Substitutions in a minibinder against a RelE/ParE family toxin

The target is a bacterial type II toxin-antitoxin system toxin of the RelE/ParE family: MHTIVETPVFMRSAKDARVTEAELDHIKDFLAHNPTAGDEMPGTGGARKVRFAARGKGKSGGYRVITFYSGEDIPVFLLDVYAKGEKIDLTQDEKNILRNILREIVETYRRTSS

The starting design is a 63-residue minibinder: MKKLSKKEKGSIFTKLFESKGYRVVARLMKRKKPPPYYLRYSVYDKNGKYVDEFNDDNIDKYQ

Co-folded model of the target and the binder:
Amino acid sequence: MHTIVETPVFMRSAKDARVTEAELDHIKDFLAHNPTAGDEMPGTGGARKVRFAARGKGKSGGYRVITFYSGEDIPVFLLDVYAKGEKIDLTQDEKNILRNILREIVETYRRTSS
Amino acid sequence: MKKLSKKEKGSIFTKLFESKGYRVVARLMKRKKPPPYYLRYSVYDKNGKYVDEFNDDNIDKYQ
């Protein structure tokens, strides 16, 4: 079981997408036990897109959770979430920005772990 | 497991918001009890509307 970091931006996006408390608990529990779940997004330096079904109320859509897990002693980061059916492809500029942020996360942990 | 400092978390979380088109403003706030200062990060959407915040007190909930 791995430590989960619910970033404030993830929590904002979850509220905007109307992700329920039960759905959040499921997402966190699943990713804590399956940190490498989902498909790596090319050009992001290791971000993954993980698909989750929407629960209850007859919803046919689901959610896409953007995660980052580099292994070892670094937590699984929940970077973002959005509802299925929104335009979910990152532009090249967005991928470049994300790659830089994720590199900074790893460097920060490694720099302070000595 | 190594934990990030509040300053490191604040910087990273600000950048994540900005990557989605939000604007984040950090303000140094005073309070009566120790520590006497804390940072408050106010989050504004692309239209300039205040939509969220986080701060030194709740940033420790994030590892």

The target's site includes helical Pro8, Val9 and Arg12, strand residues Leu79 and Asp80, and a largely nonpolar helical surface from Ile97 to Tyr109. All structures and binding effects here are computed, not observed. Each trial alters the current lead, initially the starting design, and its substitutions are dropped unless the variant takes over.

Trial 1. Q: Binder Glu8, in the first helix, touches target Thr108, and loop residue Tyr22 touches target Arg12. Would Glu8Gln with Tyr22Phe hurt the binder's grip? A: Yes, predicted binding weakens greatly, and no reliable pose emerges. Losing the charge, the hydroxyl or both could be responsible.

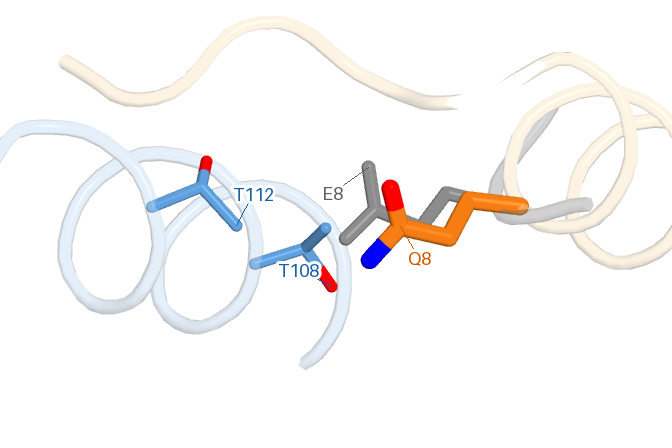
Glu8Gln on the earlier pose near target Thr108 and Thr112, with the old side chain gray, the new one orange and target residues blue. These views use one predicted model apiece and draw its polar contacts as dashes; some don't hold up in repeat predictions, and the text doesn't count them.

Trial 2. Q: Binder loop residue Leu4 rests on target Thr108 and Tyr109, while strand residue Asp52 forms a salt bridge with target Arg12. How would binding shift with Leu4Pro and Asp52Ser? A: It would likely weaken sharply. The binder has no dependable placement, perhaps because nonpolar packing and a charge pair go together.

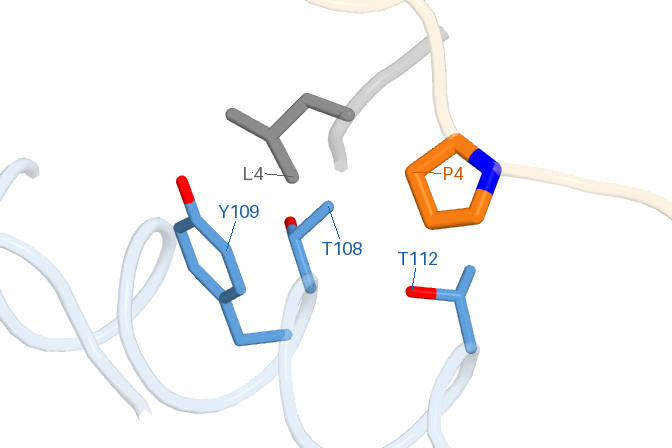
Leu4Pro on the earlier pose, with target Thr108, Tyr109 and Thr112.

Trial 3. Q: Binder Ser19, in the first helix, grazes target Ile97 and Ile101. Might Ser19Phe bind more poorly? A: Yes, much poorer binding is expected. Without a trustworthy pose, contacts cannot explain why the ring fares badly in this design.

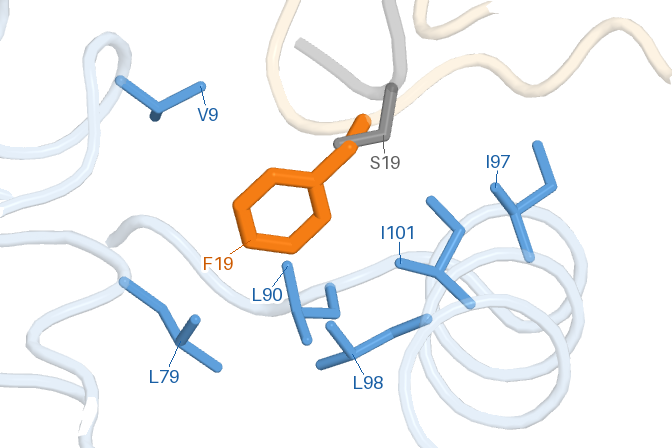
Ser19Phe among target Leu79, Leu90, Ile97, Leu98 and Ile101.

Trial 4. Q: In the same binder helix, Lys9 has no steady contact and Phe17 lies against target Pro8, Val9 and Arg12. What would you expect from Lys9Leu with Phe17Tyr? A: Expect stronger binding, probably; this becomes the current lead. Leu9 stays clear of the target, and Tyr17 keeps only target Pro8 and Val9. Binder Leu16 loses target Val9, Tyr22 loses target Arg12, and Asp52 loses its salt bridge. These contacts do not explain the gain, and neither substitution can be credited alone.

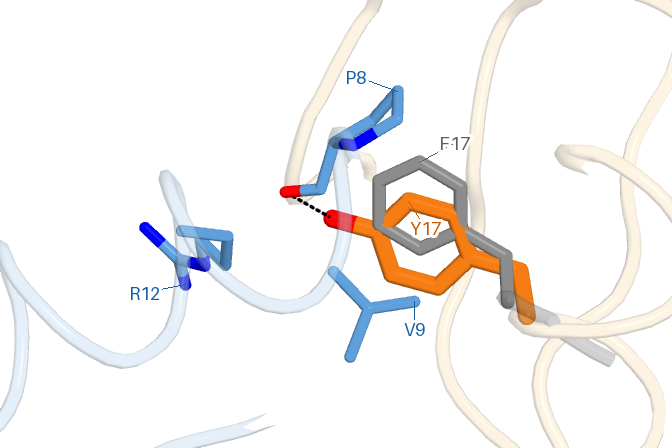
Phe17Tyr beside target Pro8, Val9 and Arg12.

Trial 5. Q: Binder Met1 lies on the target loop of Asp73, Ile74 and Pro75. Would Met1Leu loosen the grip? A: No, predicted binding holds about steady, so the current lead stays. Leucine makes the same contacts, suggesting that either nonpolar chain serves, and binder Tyr62 picks up target Thr7.

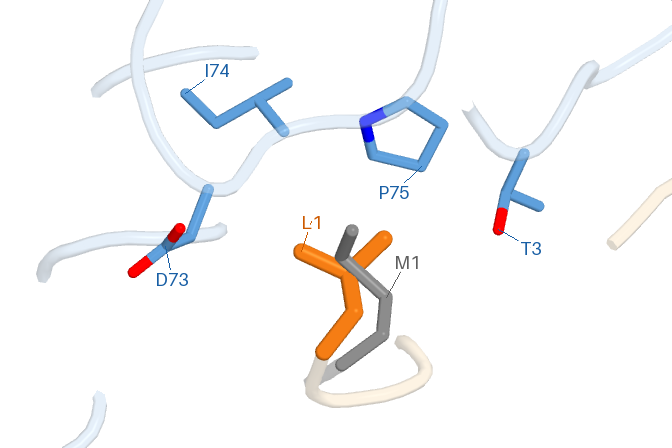
Met1Leu with target Thr3, Asp73, Ile74 and Pro75.

Trial 6. Q: Binder Phe13, in the first helix, covers target Val5, Thr7 and Pro8. How would binding respond to Phe13Ile? A: It would likely fall steeply. No convincing pose remains, possibly because a shorter, branched chain cannot replace the ring's broad face.

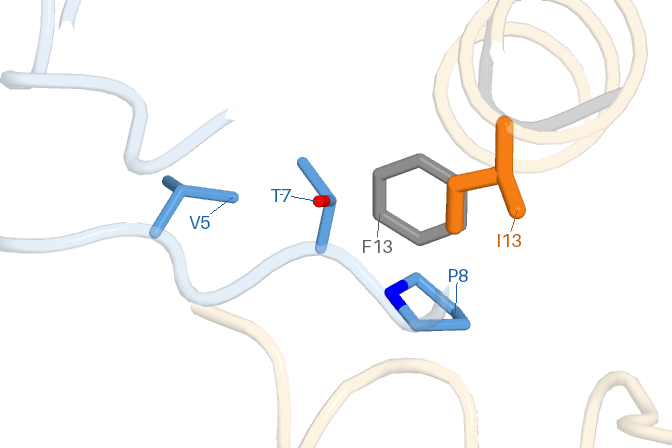
Phe13Ile near target Val5, Thr7 and Pro8.

Trial 7. Q: One turn along, binder Leu16 nestles against target Thr7, Leu79 and Ile101. Might Leu16Arg bind less well? A: Yes, far weaker binding is predicted. The binder adopts a different pose, where Arg16 has no steady partner. Burying a charge in this mostly nonpolar spot is probably costly.

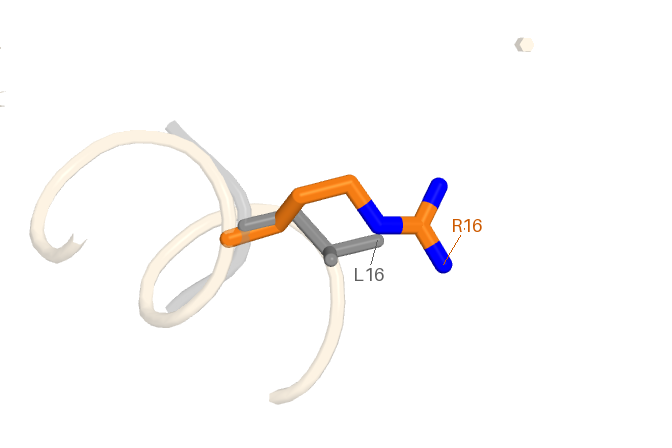
Leu16Arg, with the old binder laid onto the new pose and no target residue near enough to draw.

Trial 8. Q: What would you expect from Leu16Phe at that same spot between target Thr7, Leu79 and Ile101? A: Expect much weaker binding, most likely, with no settled pose. Since both a charged chain and a nonpolar ring fare badly, the spot seems to select for shape as well as greasiness.

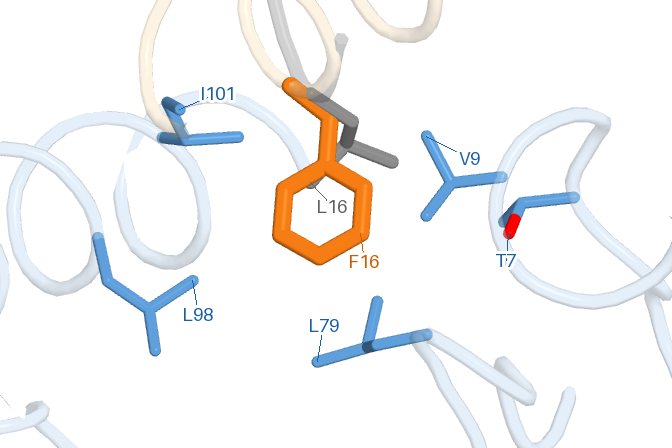
Leu16Phe among target Thr7, Val9, Leu79, Leu98 and Ile101.

Trial 9. Q: The binder's last residue, Gln63, brushes target Thr3 and Tyr109. Would Gln63Asn hurt binding? A: Yes, it is predicted to weaken it. The shorter amide skims target Thr3 and Val5 instead, though such faint contacts hardly explain the loss.

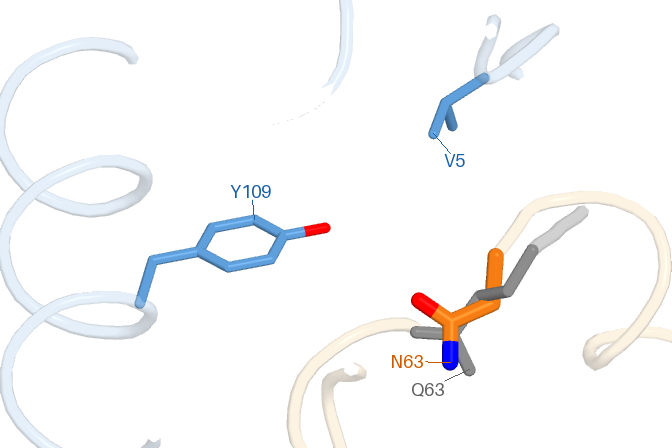
Gln63Asn near target Val5 and Tyr109.

Trial 10. Q: Binder Tyr17 sits on target Pro8 and Val9, and loop residue Tyr62 on target Glu6, Pro8 and Met11. How would binding shift with Tyr17Asp and Tyr62Phe? A: It would likely drop a long way, and the pose becomes uncertain. Trading a ring for a small charged group looks the harsher change, but the two effects cannot be separated.

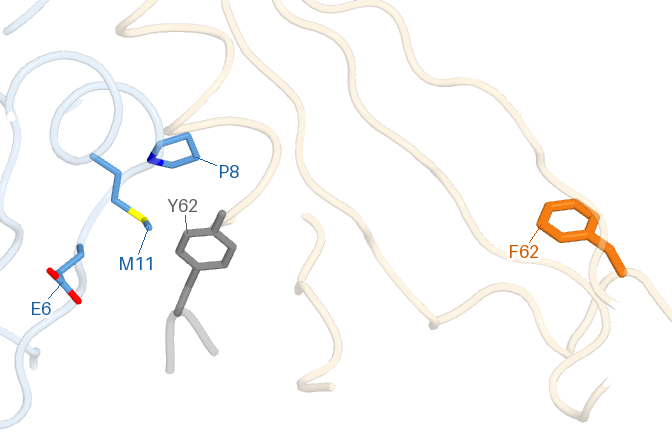
Tyr62Phe on the earlier pose, with target Glu6, Pro8 and Met11.

Trial 11. Q: Binder Ile12, in the first helix, meets target Ile105. Might Ile12Trp bind more poorly? A: Yes, poorer binding is expected. Trp12 reaches target Phe77, Ile101 and Ile105 and hydrogen-bonds to the backbone of Ile101, while binder Leu16 regains target Val9. However, binder Lys15 and Leu16 lose target Ile101, and Lys20 stops packing on target Asp80. The bulky ring may gain contacts at its neighbours' expense.

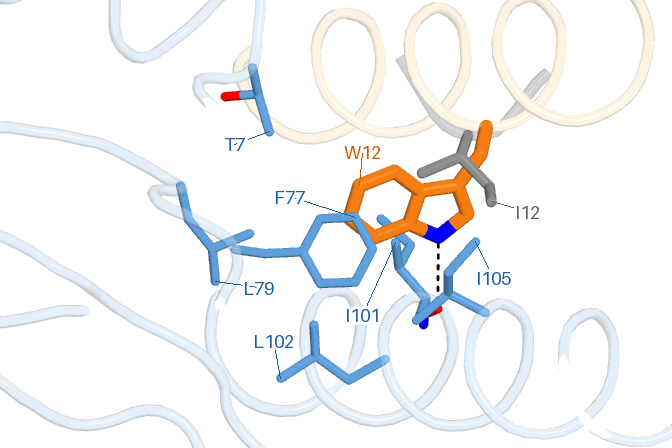
Ile12Trp with target Phe77, Ile101, Leu102 and Ile105.

Trial 12. Q: Binder Tyr17 touches target Pro8 and Val9, whereas loop residue Asn58 has no lasting contact. What would you expect from Tyr17Asp with Asn58Thr? A: Expect far weaker binding, probably. No credible pose is found. Suspicion falls on Asp17, shared with trial 10, although Thr58 could affect the fold.

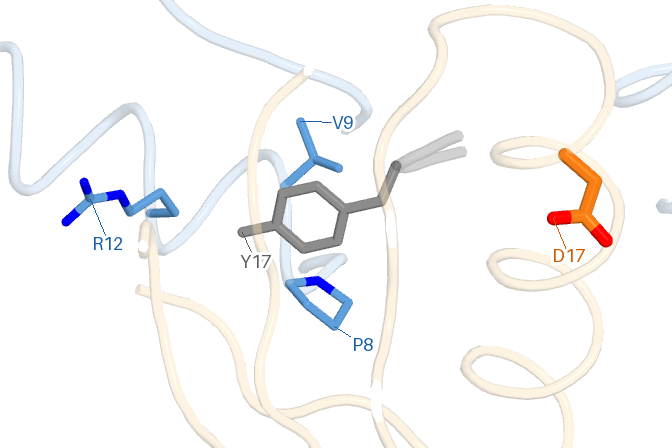
Tyr17Asp on the earlier pose, facing target Pro8, Val9 and Arg12.

Trial 13. Q: Would Tyr17Trp, enlarging the binder's ring over target Pro8 and Val9, hurt its grip? A: No, modelled binding is about the same, and the current lead stays. Trp17 keeps both contacts and adds target Arg12, while binder Lys20 no longer packs against target Asp80. This position apparently accepts aromatic rings of different sizes.

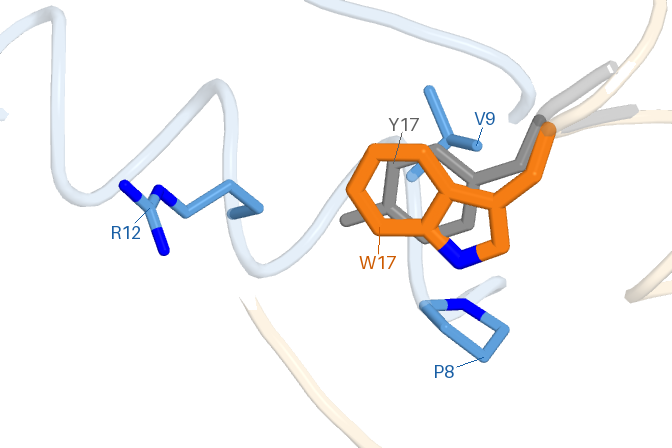
Tyr17Trp beside target Pro8, Val9 and Arg12.

Trial 14. Q: Binder Glu8 contacts target Thr108, and Tyr17 contacts target Pro8 and Val9. How would binding change with Glu8Gln and Tyr17Asp? A: It would likely weaken greatly, leaving no reliable pose. Aspartate probably covers proline and valine poorly, but Gln8 also features in the setback of trial 1, so either may contribute.

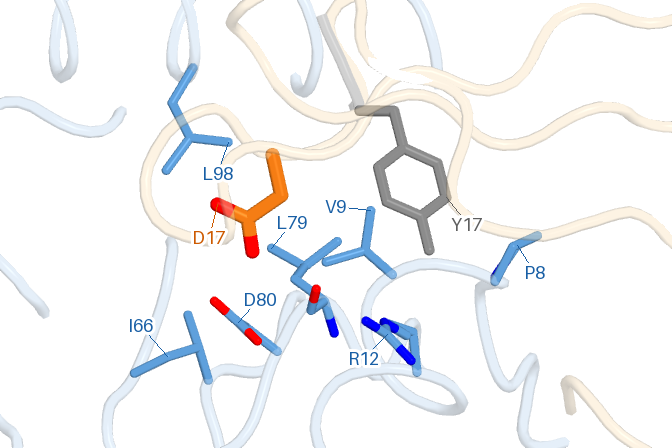
Tyr17Asp on the earlier pose, with target Pro8, Val9, Arg12 and Asp80.

Trial 15. Q: In the binder's opening loop, Lys2 hydrogen-bonds to the backbone of target Tyr109, and Leu4 leans on target Thr108 and Tyr109. Might Lys2Glu with Leu4Gly bind worse? A: Yes, far worse binding is predicted, with no clear placement. Glutamate's side chain cannot donate a hydrogen bond and glycine has none to pack, so either could unfasten the loop.

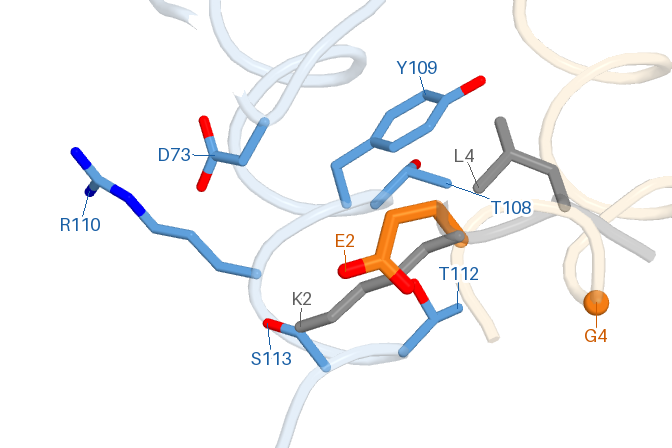
Lys2Glu and Leu4Gly near target Thr108, Tyr109, Arg110 and Thr112.

Trial 16. Q: Binder Val51, in the third strand, touches target Arg12 and hydrogen-bonds to it through the backbone. What would you expect from Val51Leu? A: Expect weaker binding, probably. Both contacts survive, so they offer no explanation; valine's greater preference for strands may matter.

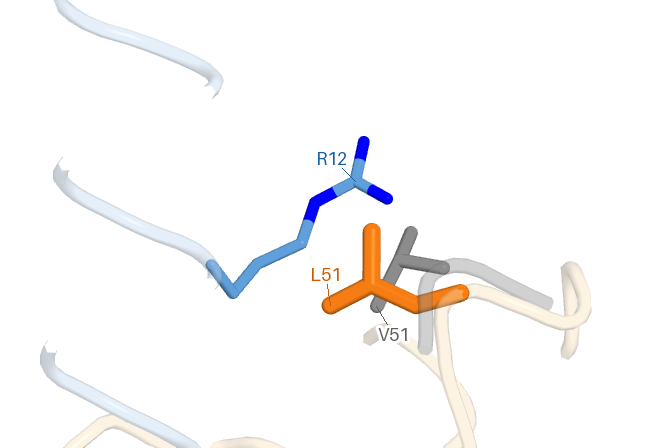
Val51Leu next to target Arg12.

Trial 17. Q: Binder Ser19 only grazes target Ile97 and Ile101. Would Ser19Phe hurt the current lead's grip? A: No, predicted binding improves greatly, and this becomes the current lead. Phe19 packs against target Leu90, Glu94, Ile97, Leu98 and Ile101, although binder Asp52 loses touch with target Arg12. The ring plausibly fills a nonpolar hollow that serine leaves empty. The same substitution fares badly in trial 3, so its benefit seems to depend on Leu9, Tyr17 or both, for reasons the contacts do not reveal.

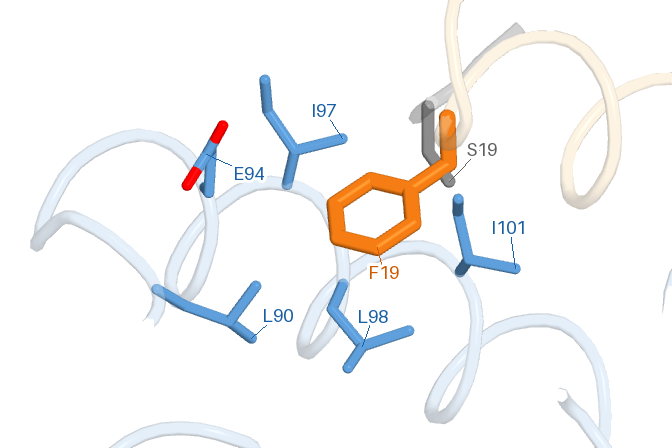
Ser19Phe among target Leu90, Glu94, Ile97, Leu98 and Ile101.

The best design carries Lys9Leu, Phe17Tyr and Ser19Phe, and is predicted, with a confident interface, to bind far better than the start: MKKLSKKELGSIFTKLYEFKGYRVVARLMKRKKPPPYYLRYSVYDKNGKYVDEFNDDNIDKYQ

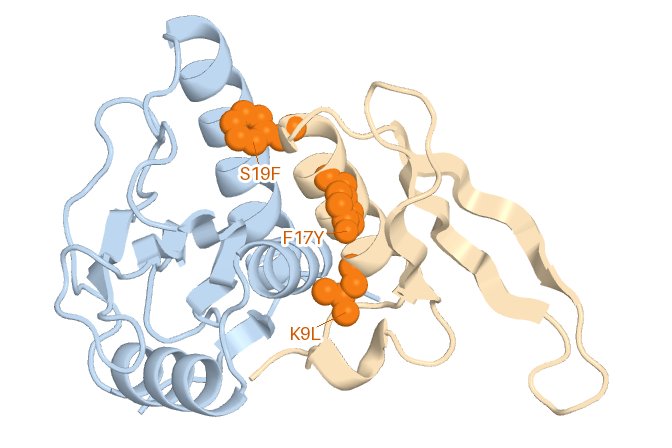
The final complex, with the target pale blue, the binder pale orange and side chains that differ from the start as orange spheres.

What does this target want? The predictions favor a binder helix with well-fitted nonpolar side chains: Ile12 on target Ile105, Phe13 over target Val5, Thr7 and Pro8, and Leu16 between target Thr7, Leu79 and Ile101. They favor tyrosine or tryptophan at binder position 17 and, alongside Leu9 and Tyr17, phenylalanine at 19 against target Ile97, Leu98 and Ile101. Binder Lys15 and Lys20 form modelled salt bridges with target Glu104 and Asp80, though neither is varied.

At the edges, the predictions favor keeping binder Val51 and Gln63, accept methionine or leucine at position 1, and suggest, from paired substitutions only, keeping Lys2, Leu4 and Glu8. They argue against tryptophan at binder position 12, isoleucine at 13, arginine or phenylalanine at 16, and probably aspartate at 17.